# Editing a nanobody against a Dabb family protein

The target is a Dabb family protein from Mycobacteriales.

Target sequence: MIKHVVAFKFRSEISDLDQQYIFAALNSFPDDYPTMRNWTLAPNSSNRDDTMSHAFIVEFDTRADLDAYLTGAAHEKFVQEVWRPAVKTQIIVTLESVGSIADSE

Starting nanobody: QVQLAESGGGLVQPGGSLRLSCSASGGFSGIVLFGWYRQAPGKQRELVASILLRGGDTTNYADSVKGRFTISRDNVEKRVYLEMNNLKPEDTAVYYCNAIKGGSMYWGQGTQVTVSS

Predicted structure:
């Protein structure tokens, strides 16, 4: 199982309404990508670090499913036309199990 | 590819009303969101209303237009509307229809709304 995590912060000129419009677009991704599992988009509620304002988390069964999403024409178009103009900074991590770990997620 | 066409703009007096209309080539197929943006001279384009076409048509509005503007859709005519009431001079702008389909944004060419005595 592959977990893909994107933490991000919008550029200061992006209004709350524009942010909500983009959230609705992001939340539509599981309908467009049936290989996506456990989609979560949420604000950062940390009292310790507010560098990033939001994150989304999604799971794929295989690396191939993740790669098909990331390299697809629709994804590239979204990144260029919607995401890059709106996002000031982000951290992207992709997580794979490296071995057996006691169940405590 | 989606082509969007706006209509219904014009000149009105303060306190007047207009209804903007937006049609999409291919109807609503694959479109998840419509938005109405506006751009006044010398200002940044801003989103004023949106409608999520999933489920029960969730709508959202900018504070500056809330209570005065209403976004809606007609599933038979495949059009999205912006009903603008109690118009003010600060509502003067080019209004653009926007749609999100397949993760991409599509824009119309815009329709001018002028609110002036």
């Amino acid at each position: 199982m592959i977990k893909h995590v994107v933490a991000f912060k919008f550029r200061s000129e992006i209004s709350d309404l524009d942010q909500q419009y983009i959230f609705a677009a992001l939340n539509s991704f599981p309908d467009d990508y049936p290989t996506m599992r456990n989609w979560t988009l949420a604000p950062n509620s940390s009292n310790r670090d507010d560098t990033m304002s939001h994150a989304f988390i999604v799971e794929f069964d295989t690396r191939a499913d993740l790669d098909a999403y990331l390299t697809g024409a629709a994804h590239e178009k979204f990144v260029q036309e919607v995401w890059r103009p709106a996002v000031k900074t982000q951290i992207i991590v992709t997580l794979e199990s490296v071995g057996s770990i006691a169940d405590s997620e | 590819q989606v082509q969007l066409a706006e209509s219904g703009g014009g000149l009105v007096q303060p306190g007047g009303s207009l209804r903007l209309s937006c049609s999409a080539s291919g109807g609503f197929s694959g479109i998840v969101l419509f938005g109405w943006y506006r751009q006044a001279p010398g200002k940044q384009r801003e989103l004023v209303a949106s409608i999520l076409l999933r489920g029960g048509d969730t709508t959202n509005y900018a504070d500056s237009v809330k209570g005065r503007f209403t976004i809606s859709r007609d599933n038979v005519e495949k059009r999205v509307y912006l009903e603008m009431n109690n118009l003010k001079p600060e509502d003067t702008a080019v209004y653009y229809c926007n749609a999100i389909k397949g993760g991409s944004m599509y824009w119309g060419q815009g329709t001018q709304v002028t609110v002036s005595s």

All structures and effects described here come from computational prediction of the binding interface, not from measurement.

## Round 1: F34→V, R54→K and S104→T

The starting nanobody, numbered sequentially along its chain, is the first template. Its F34 (CDR1) grazes target Y21, and S104 (CDR3) rests on target K77. R54 (CDR2) forms a salt bridge with target D31 and hydrogen-bonds to the backbone of target N27.

The triple variant shows essentially unchanged predicted binding, so the template stays. V34 and T104 make the same contacts as their predecessors. K54 loses the backbone bond but keeps the salt bridge, suggesting that either positive side chain can serve.

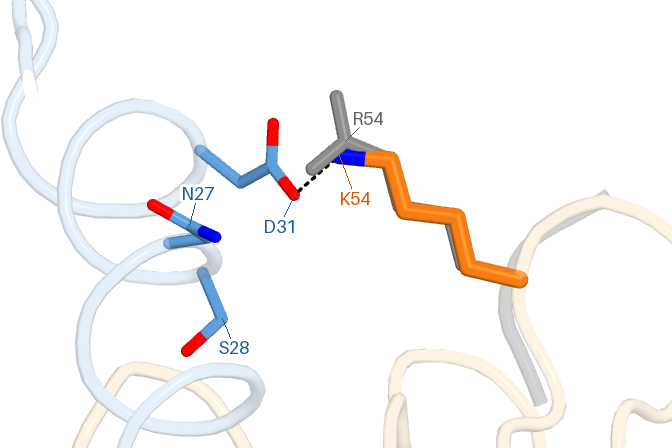
R54→K beside target N27, S28 and D31, with the old side chain gray, the new one orange and target residues blue. Throughout, dashed lines are the polar contacts of just the one model drawn; the description keeps to bonds found in a majority of the models.

## Round 2: V32→P, G35→S and S50→F

In CDR1, V32 lies against target S28, and the backbone of G35 hydrogen-bonds to target Y21. S50 in CDR2 also touches Y21.

Compared with the template, the variant is predicted to bind better, and all three edits are carried forward. P32 still meets S28, while S35 packs against Y21 without the hydrogen bond. F50 spreads across target L17, Q20 and Y21, and binder G102 gains a backbone bond to target D32. The ring's wider coverage is a plausible cause, although this round cannot separate the edits.

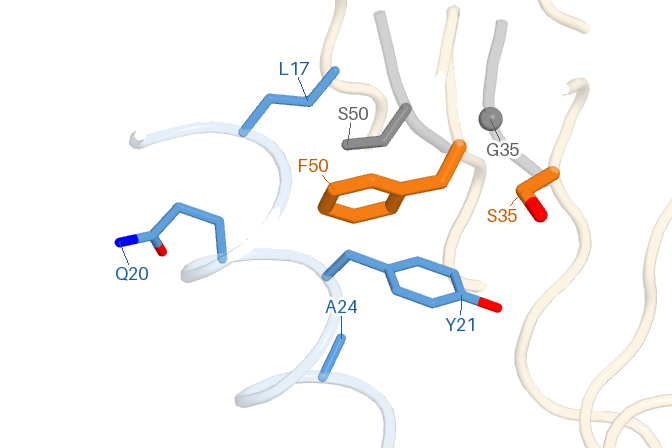
S50→F and G35→S with target L17, Q20, Y21 and A24.

## Round 3: M105→F

M105 in CDR3 packs against target Y21 and V82, and its backbone hydrogen-bonds to target K77.

The binder bearing M105→F is predicted to perform like the template, which is retained. F105 covers the same hydrophobic pair but lacks the backbone bond. Binder R54 gains packing on target D31, while L33, Y37 and N60 each lose some, so the changes may roughly cancel.

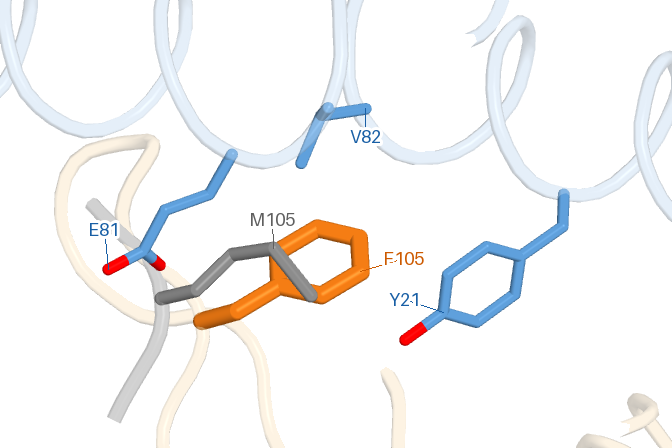
M105→F with target Y21, E81 and V82.

## Round 4: S104→T

In the current template, S104 sits against target A74.

The S104→T variant shows about the same predicted binding and is not adopted. Threonine only brushes A74, and binder M105 loses its backbone bond to target K77. The added methyl group appears to be tolerated without contributing anything.

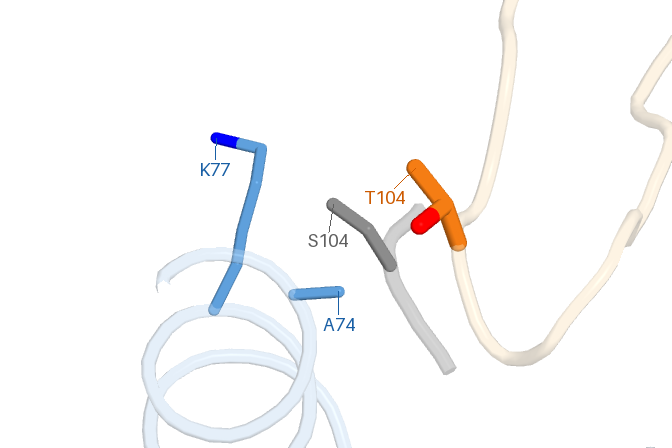
S104→T with target A74 and K77.

## Round 5: N98→Y and G102→K

Both positions belong to CDR3. N98 hydrogen-bonds to target Y21, and the backbone of G102 bonds to target D32 and Y33.

Predicted binding is worse than the template's, and the pair is discarded. The variant has no reliable binding pose, so its contacts cannot be read. Tyrosine may crowd Y21, or the loop may need glycine's flexibility, but neither edit is tested alone.

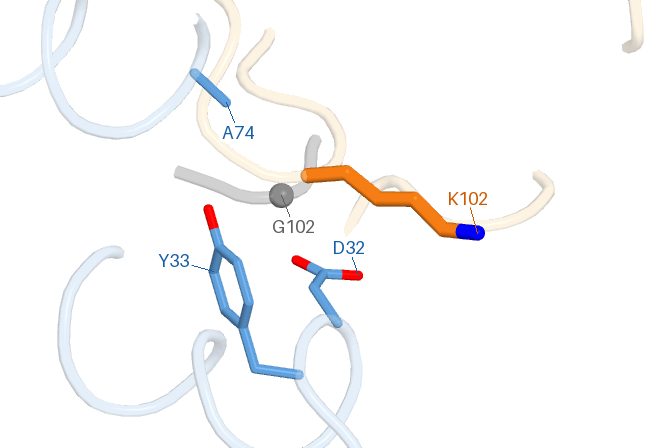
G102→K, laid onto the template's pose, with target D32, Y33 and A74.

## Round 6: S35→G

S35 packs against target Y21, and this edit returns it to the starting residue.

The binder bearing S35→G is predicted to outperform the template and replaces it. The backbone hydrogen bond to Y21 returns, and binder I100 gains contact with target A25, although N60 leaves target L17. Having no side chain probably lets the tyrosine approach the main chain. Round 2 thus seems to have improved despite its serine.

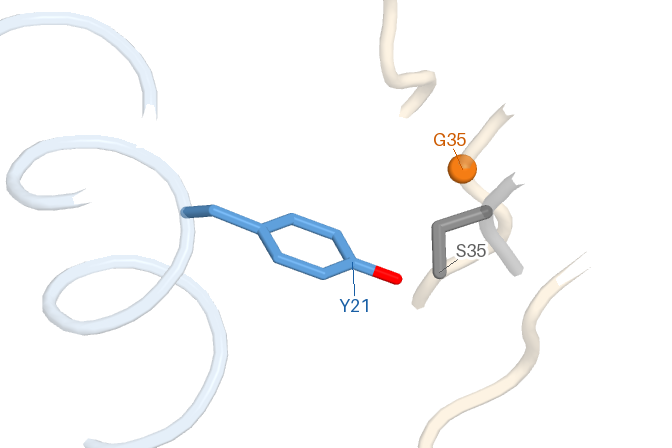
S35→G beside target Y21.

## Round 7: F50→S

F50 covers target L17, Q20 and Y21. This edit also restores a starting residue.

The F50→S variant shows much poorer predicted binding, so phenylalanine stays. Serine reaches only Y21, and renewed contact between binder N60 and target L17 does not compensate. This single edit establishes the importance of F50 in the model, probably because its ring buries a stretch of helix that a small polar group cannot.

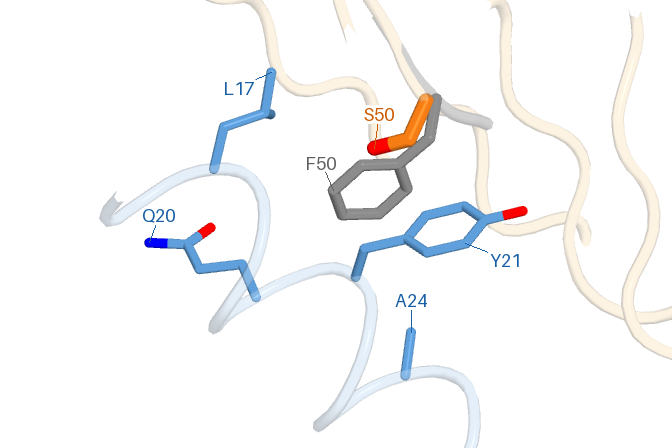
F50→S with target L17, Q20, Y21 and A24.

## Round 8: L33→A

L33 in CDR1 packs against target Y21, A24 and A25.

Relative to the template, L33→A improves predicted binding and is carried forward. Alanine itself hardly reaches Y21, but CDR3 engages more fully: I100 meets target A24, and the backbones of N98 and G103 bond to target Y21 and S28, respectively. Leucine may have been holding that loop away from the helix. A residue can make several contacts and still obstruct a better fit.

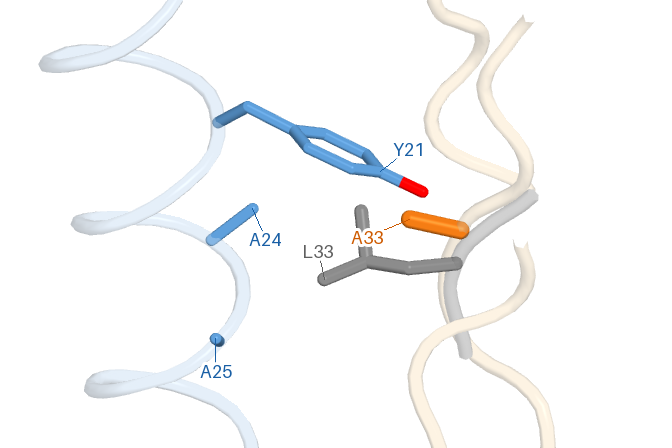
L33→A with target Y21, A24 and A25.

## Round 9: L52→I

L52 in CDR2 makes only glancing contact with target A24.

The binder bearing L52→I is expected to perform much like the template, which is kept. Isoleucine packs against A24, and binder N60 touches target L17. These additions are apparently too peripheral to matter.

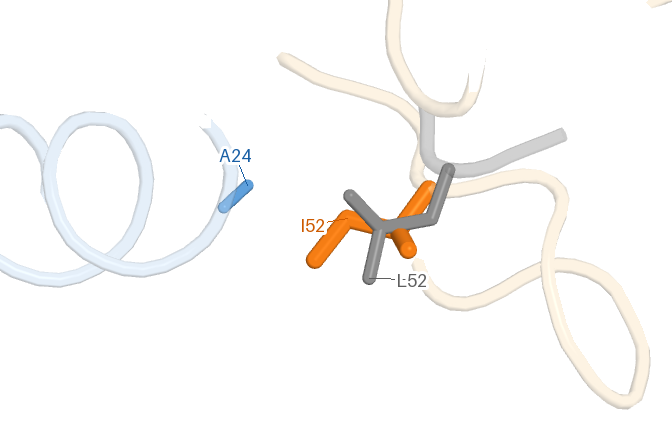
L52→I beside target A24.

## Round 10: G35→S and N98→Y

Both residues engage target Y21. G35 bonds to it through the backbone, while N98 packs against it and bonds through both backbone and side chain.

The double variant shows far poorer predicted binding and is dropped. No dependable pose emerges. Serine at 35 allowed a pose earlier, whereas both variants containing Y98 lack one. This casts suspicion on a bulky ring at 98, without isolating its effect.

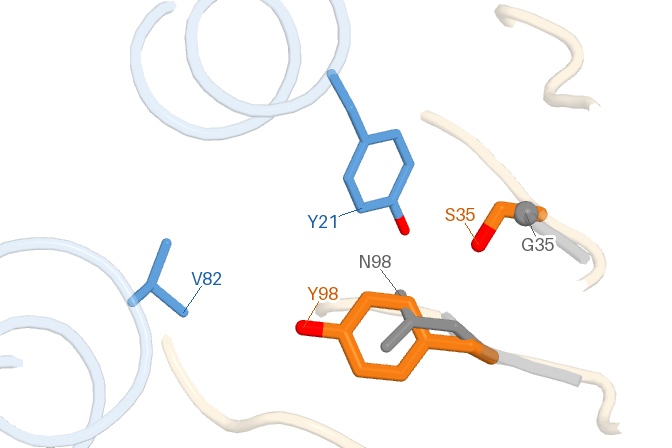
N98→Y and G35→S with target Y21 and V82.

## Round 11: F34→M and M105→F

F34 lightly touches target Y21. M105 packs against Y21 and target V82, with a backbone bond to target K77.

Against the template, the pair is predicted to bind better, and both edits are adopted. M34 remains marginal to the interface, and F105 preserves methionine's contacts. Binder S104 gains a bond to the backbone of target F78, and G103 switches its backbone bond from target S28 to D32. CDR3 seems to settle differently. Because M105→F alone was neutral on an earlier template, the gain could reflect M34, the combination or the changed surroundings.

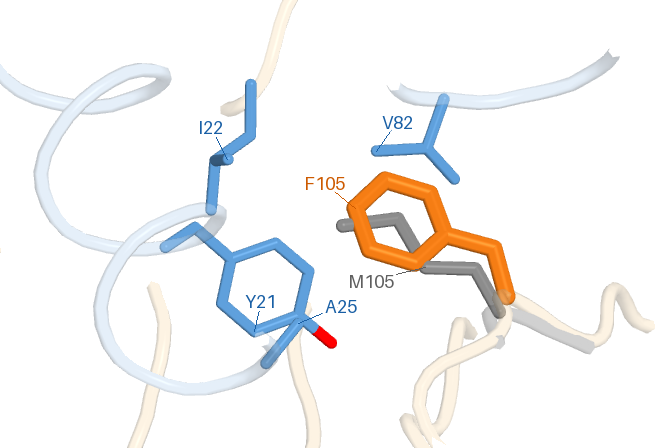
M105→F with target Y21, I22, A25 and V82.

## Round 12: L52→F, I100→V and F105→H

L52 skims target A24, I100 in CDR3 covers target Y21, A24 and A25, and F105 lies against target Y21 and V82.

The binder bearing these edits is predicted to fall far short of the template, which stays. F52 still only skims A24, V100 no longer reaches it, and H105 keeps phenylalanine's contacts. Binder S104 loses its bonds to the backbone of target A74 and F78, and G103 trades target D32 for S28. Reduced hydrophobic packing and a shifted loop may both contribute, but no single edit can be blamed.

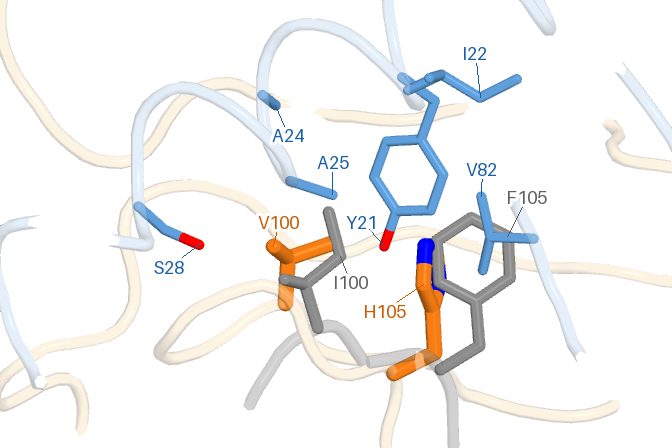
F105→H and I100→V with target Y21, I22, A24, A25, S28 and V82.

## Round 13: S104→Y

S104 hydrogen-bonds to the backbone of target A74 and F78 and rests on target K77.

The S104→Y variant shows poorer predicted binding and is set aside. Tyrosine bonds to the backbone of target A73 and A74 and packs on A74 and K77. However, the F78 bond disappears, as do the backbone bond from binder F105 to K77 and the packing of binder Y106 on it. The large ring probably displaces its neighbors.

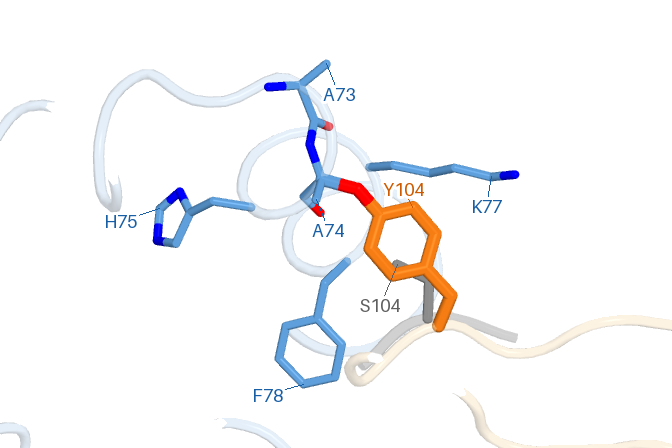
S104→Y with target A73, A74, H75, K77 and F78.

## Round 14: A33→V

A33 only just reaches target Y21 and A24.

Compared with the template, A33→V weakens predicted binding, so alanine remains. Valine packs against both residues, but binder I100 loses target A24, G103 its bond to target D32, and S104 its bond to target A74. As with leucine, bulk here appears to come at the expense of CDR3.

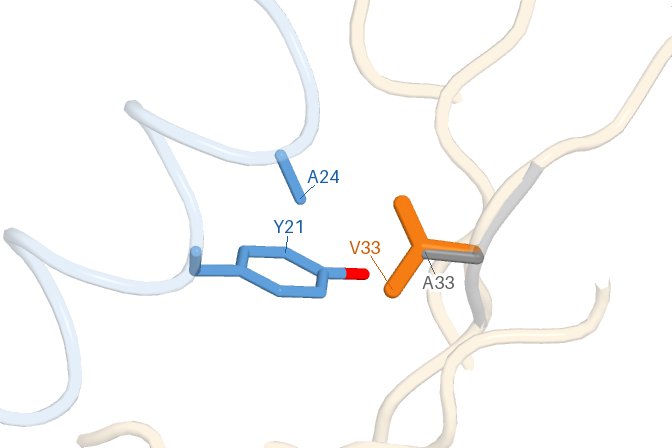
A33→V with target Y21 and A24.

## Round 15: S104→Q and F105→H

S104 bonds to the backbone of target A74 and F78. F105 covers target Y21 and V82, and its backbone bonds to target K77.

The binder bearing both edits is predicted to underperform the template and is not kept. Q104 packs on K77 and H105 on Y21 and V82, but those hydrogen bonds are gone, and binder Y106 leaves K77. Glutamine may be too long to replace serine, although histidine could share responsibility.

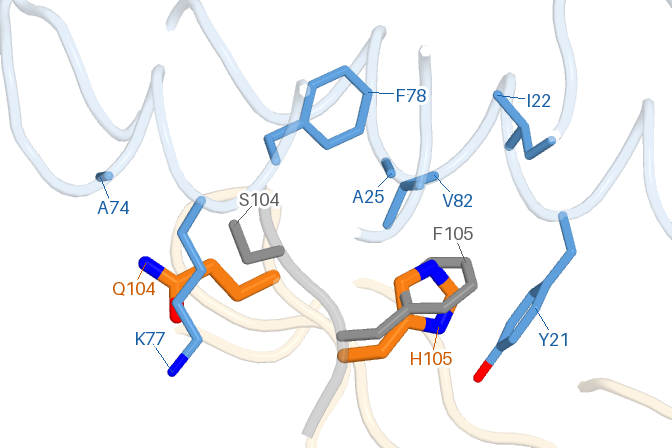
F105→H and S104→Q with target Y21, I22, A25, A74, K77, F78 and V82.

## Round 16: G35→L

G35 offers its backbone to target Y21 for a hydrogen bond.

The G35→L variant shows much poorer predicted binding, with no trustworthy pose, and glycine stays. Even serine was unfavorable here, so leucine most likely fills space that the target's tyrosine needs.

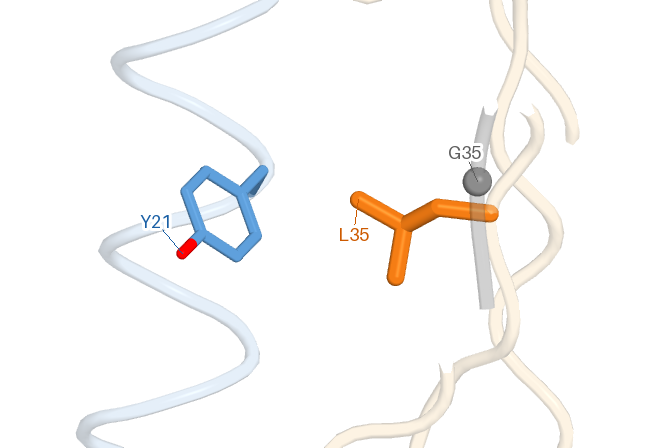
G35→L beside target Y21.

## Round 17: F105→R

F105 packs against target Y21 and V82 and makes a backbone bond to target K77.

In predicted binding, F105→R is roughly equivalent to the template, which is retained. Arginine gives up those contacts and hydrogen-bonds to target E81 instead. Binder Y37 gains a bond to target D18, while I100, G103 and S104 lose contacts. New polar interactions may offset the lost packing.

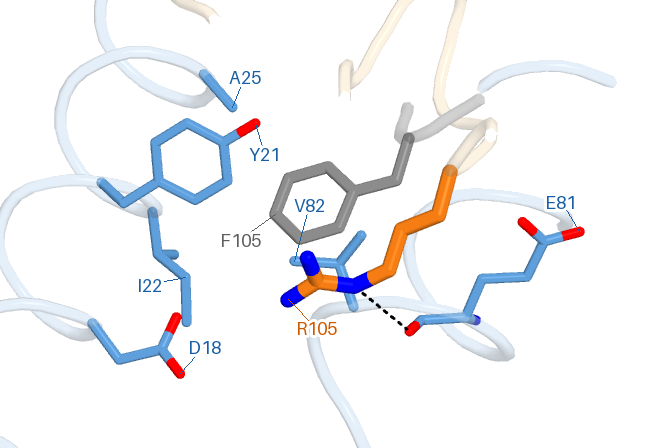
F105→R with target D18, Y21, I22, A25, E81 and V82.

## Round 18: A99→P

A99 in CDR3 has only a faint contact with target Y21.

The binder bearing A99→P is predicted to do far worse than the template and is discarded. Proline makes no consistent contact, neighboring N98 loses its side-chain bond and packing with Y21, and G103 loses target D32. A new salt bridge from binder K101 to D32 does not compensate. Proline restricts the backbone and lacks an amide hydrogen, so it probably distorts the base of the loop.

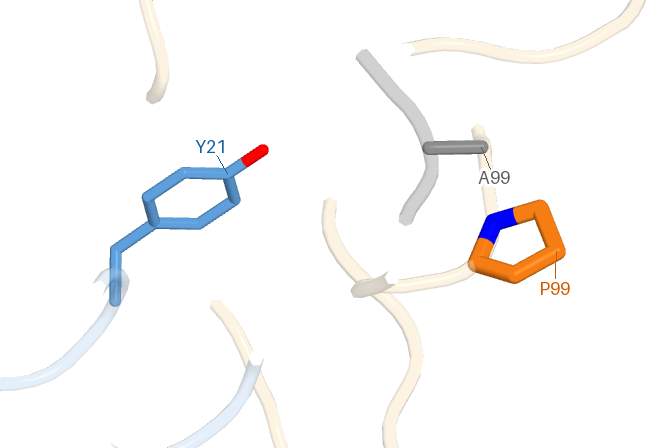
A99→P beside target Y21.

## The final design

The best design is the template from round 11, carrying V32→P, L33→A, F34→M, S50→F and M105→F. It is predicted to bind far better than the starting nanobody, with a confidently modelled interface.

Final sequence: QVQLAESGGGLVQPGGSLRLSCSASGGFSGIPAMGWYRQAPGKQRELVAFILLRGGDTTNYADSVKGRFTISRDNVEKRVYLEMNNLKPEDTAVYYCNAIKGGSFYWGQGTQVTVSS

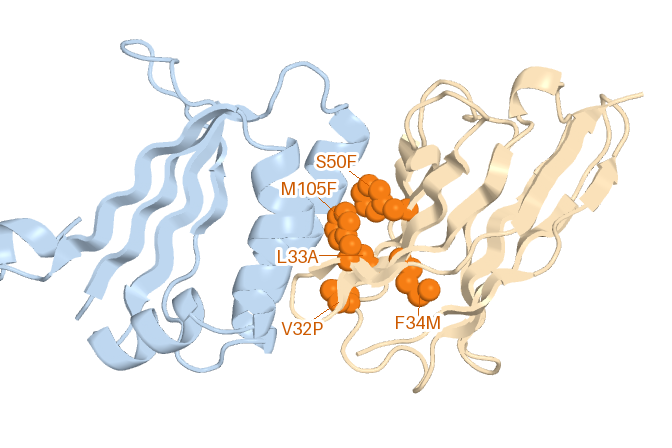
The final complex, with the target pale blue, the binder pale orange and side chains that differ from the start as orange spheres.

## What this target wants from a binder

The predictions favor a binder built around Y21 on the target's helical surface. Binder G35 leaves room for this ring and bonds to it, N98 adds hydrogen bonds, and Y37, L47, F50, I100 and F105 pack around it. Position 50 benefits from a large hydrophobic ring that also covers target L17 and Q20. Position 33 does best with alanine, apparently letting I100 reach target A24 and A25.

At the edges, the models favor a small hydroxyl-bearing residue at binder position 104, near target A74, K77 and F78. Both residues tried at 54 are positive and pair with target D31. Position 105 is more permissive, accepting hydrophobic packing on target V82 or arginine bonding to target E81.

The predictions argue against side chains at 35, extra bulk at 33, serine at 50, proline at 99, tyrosine at 104 and, less certainly, tyrosine at 98. Around Y21, they reward leaving space as well as filling it.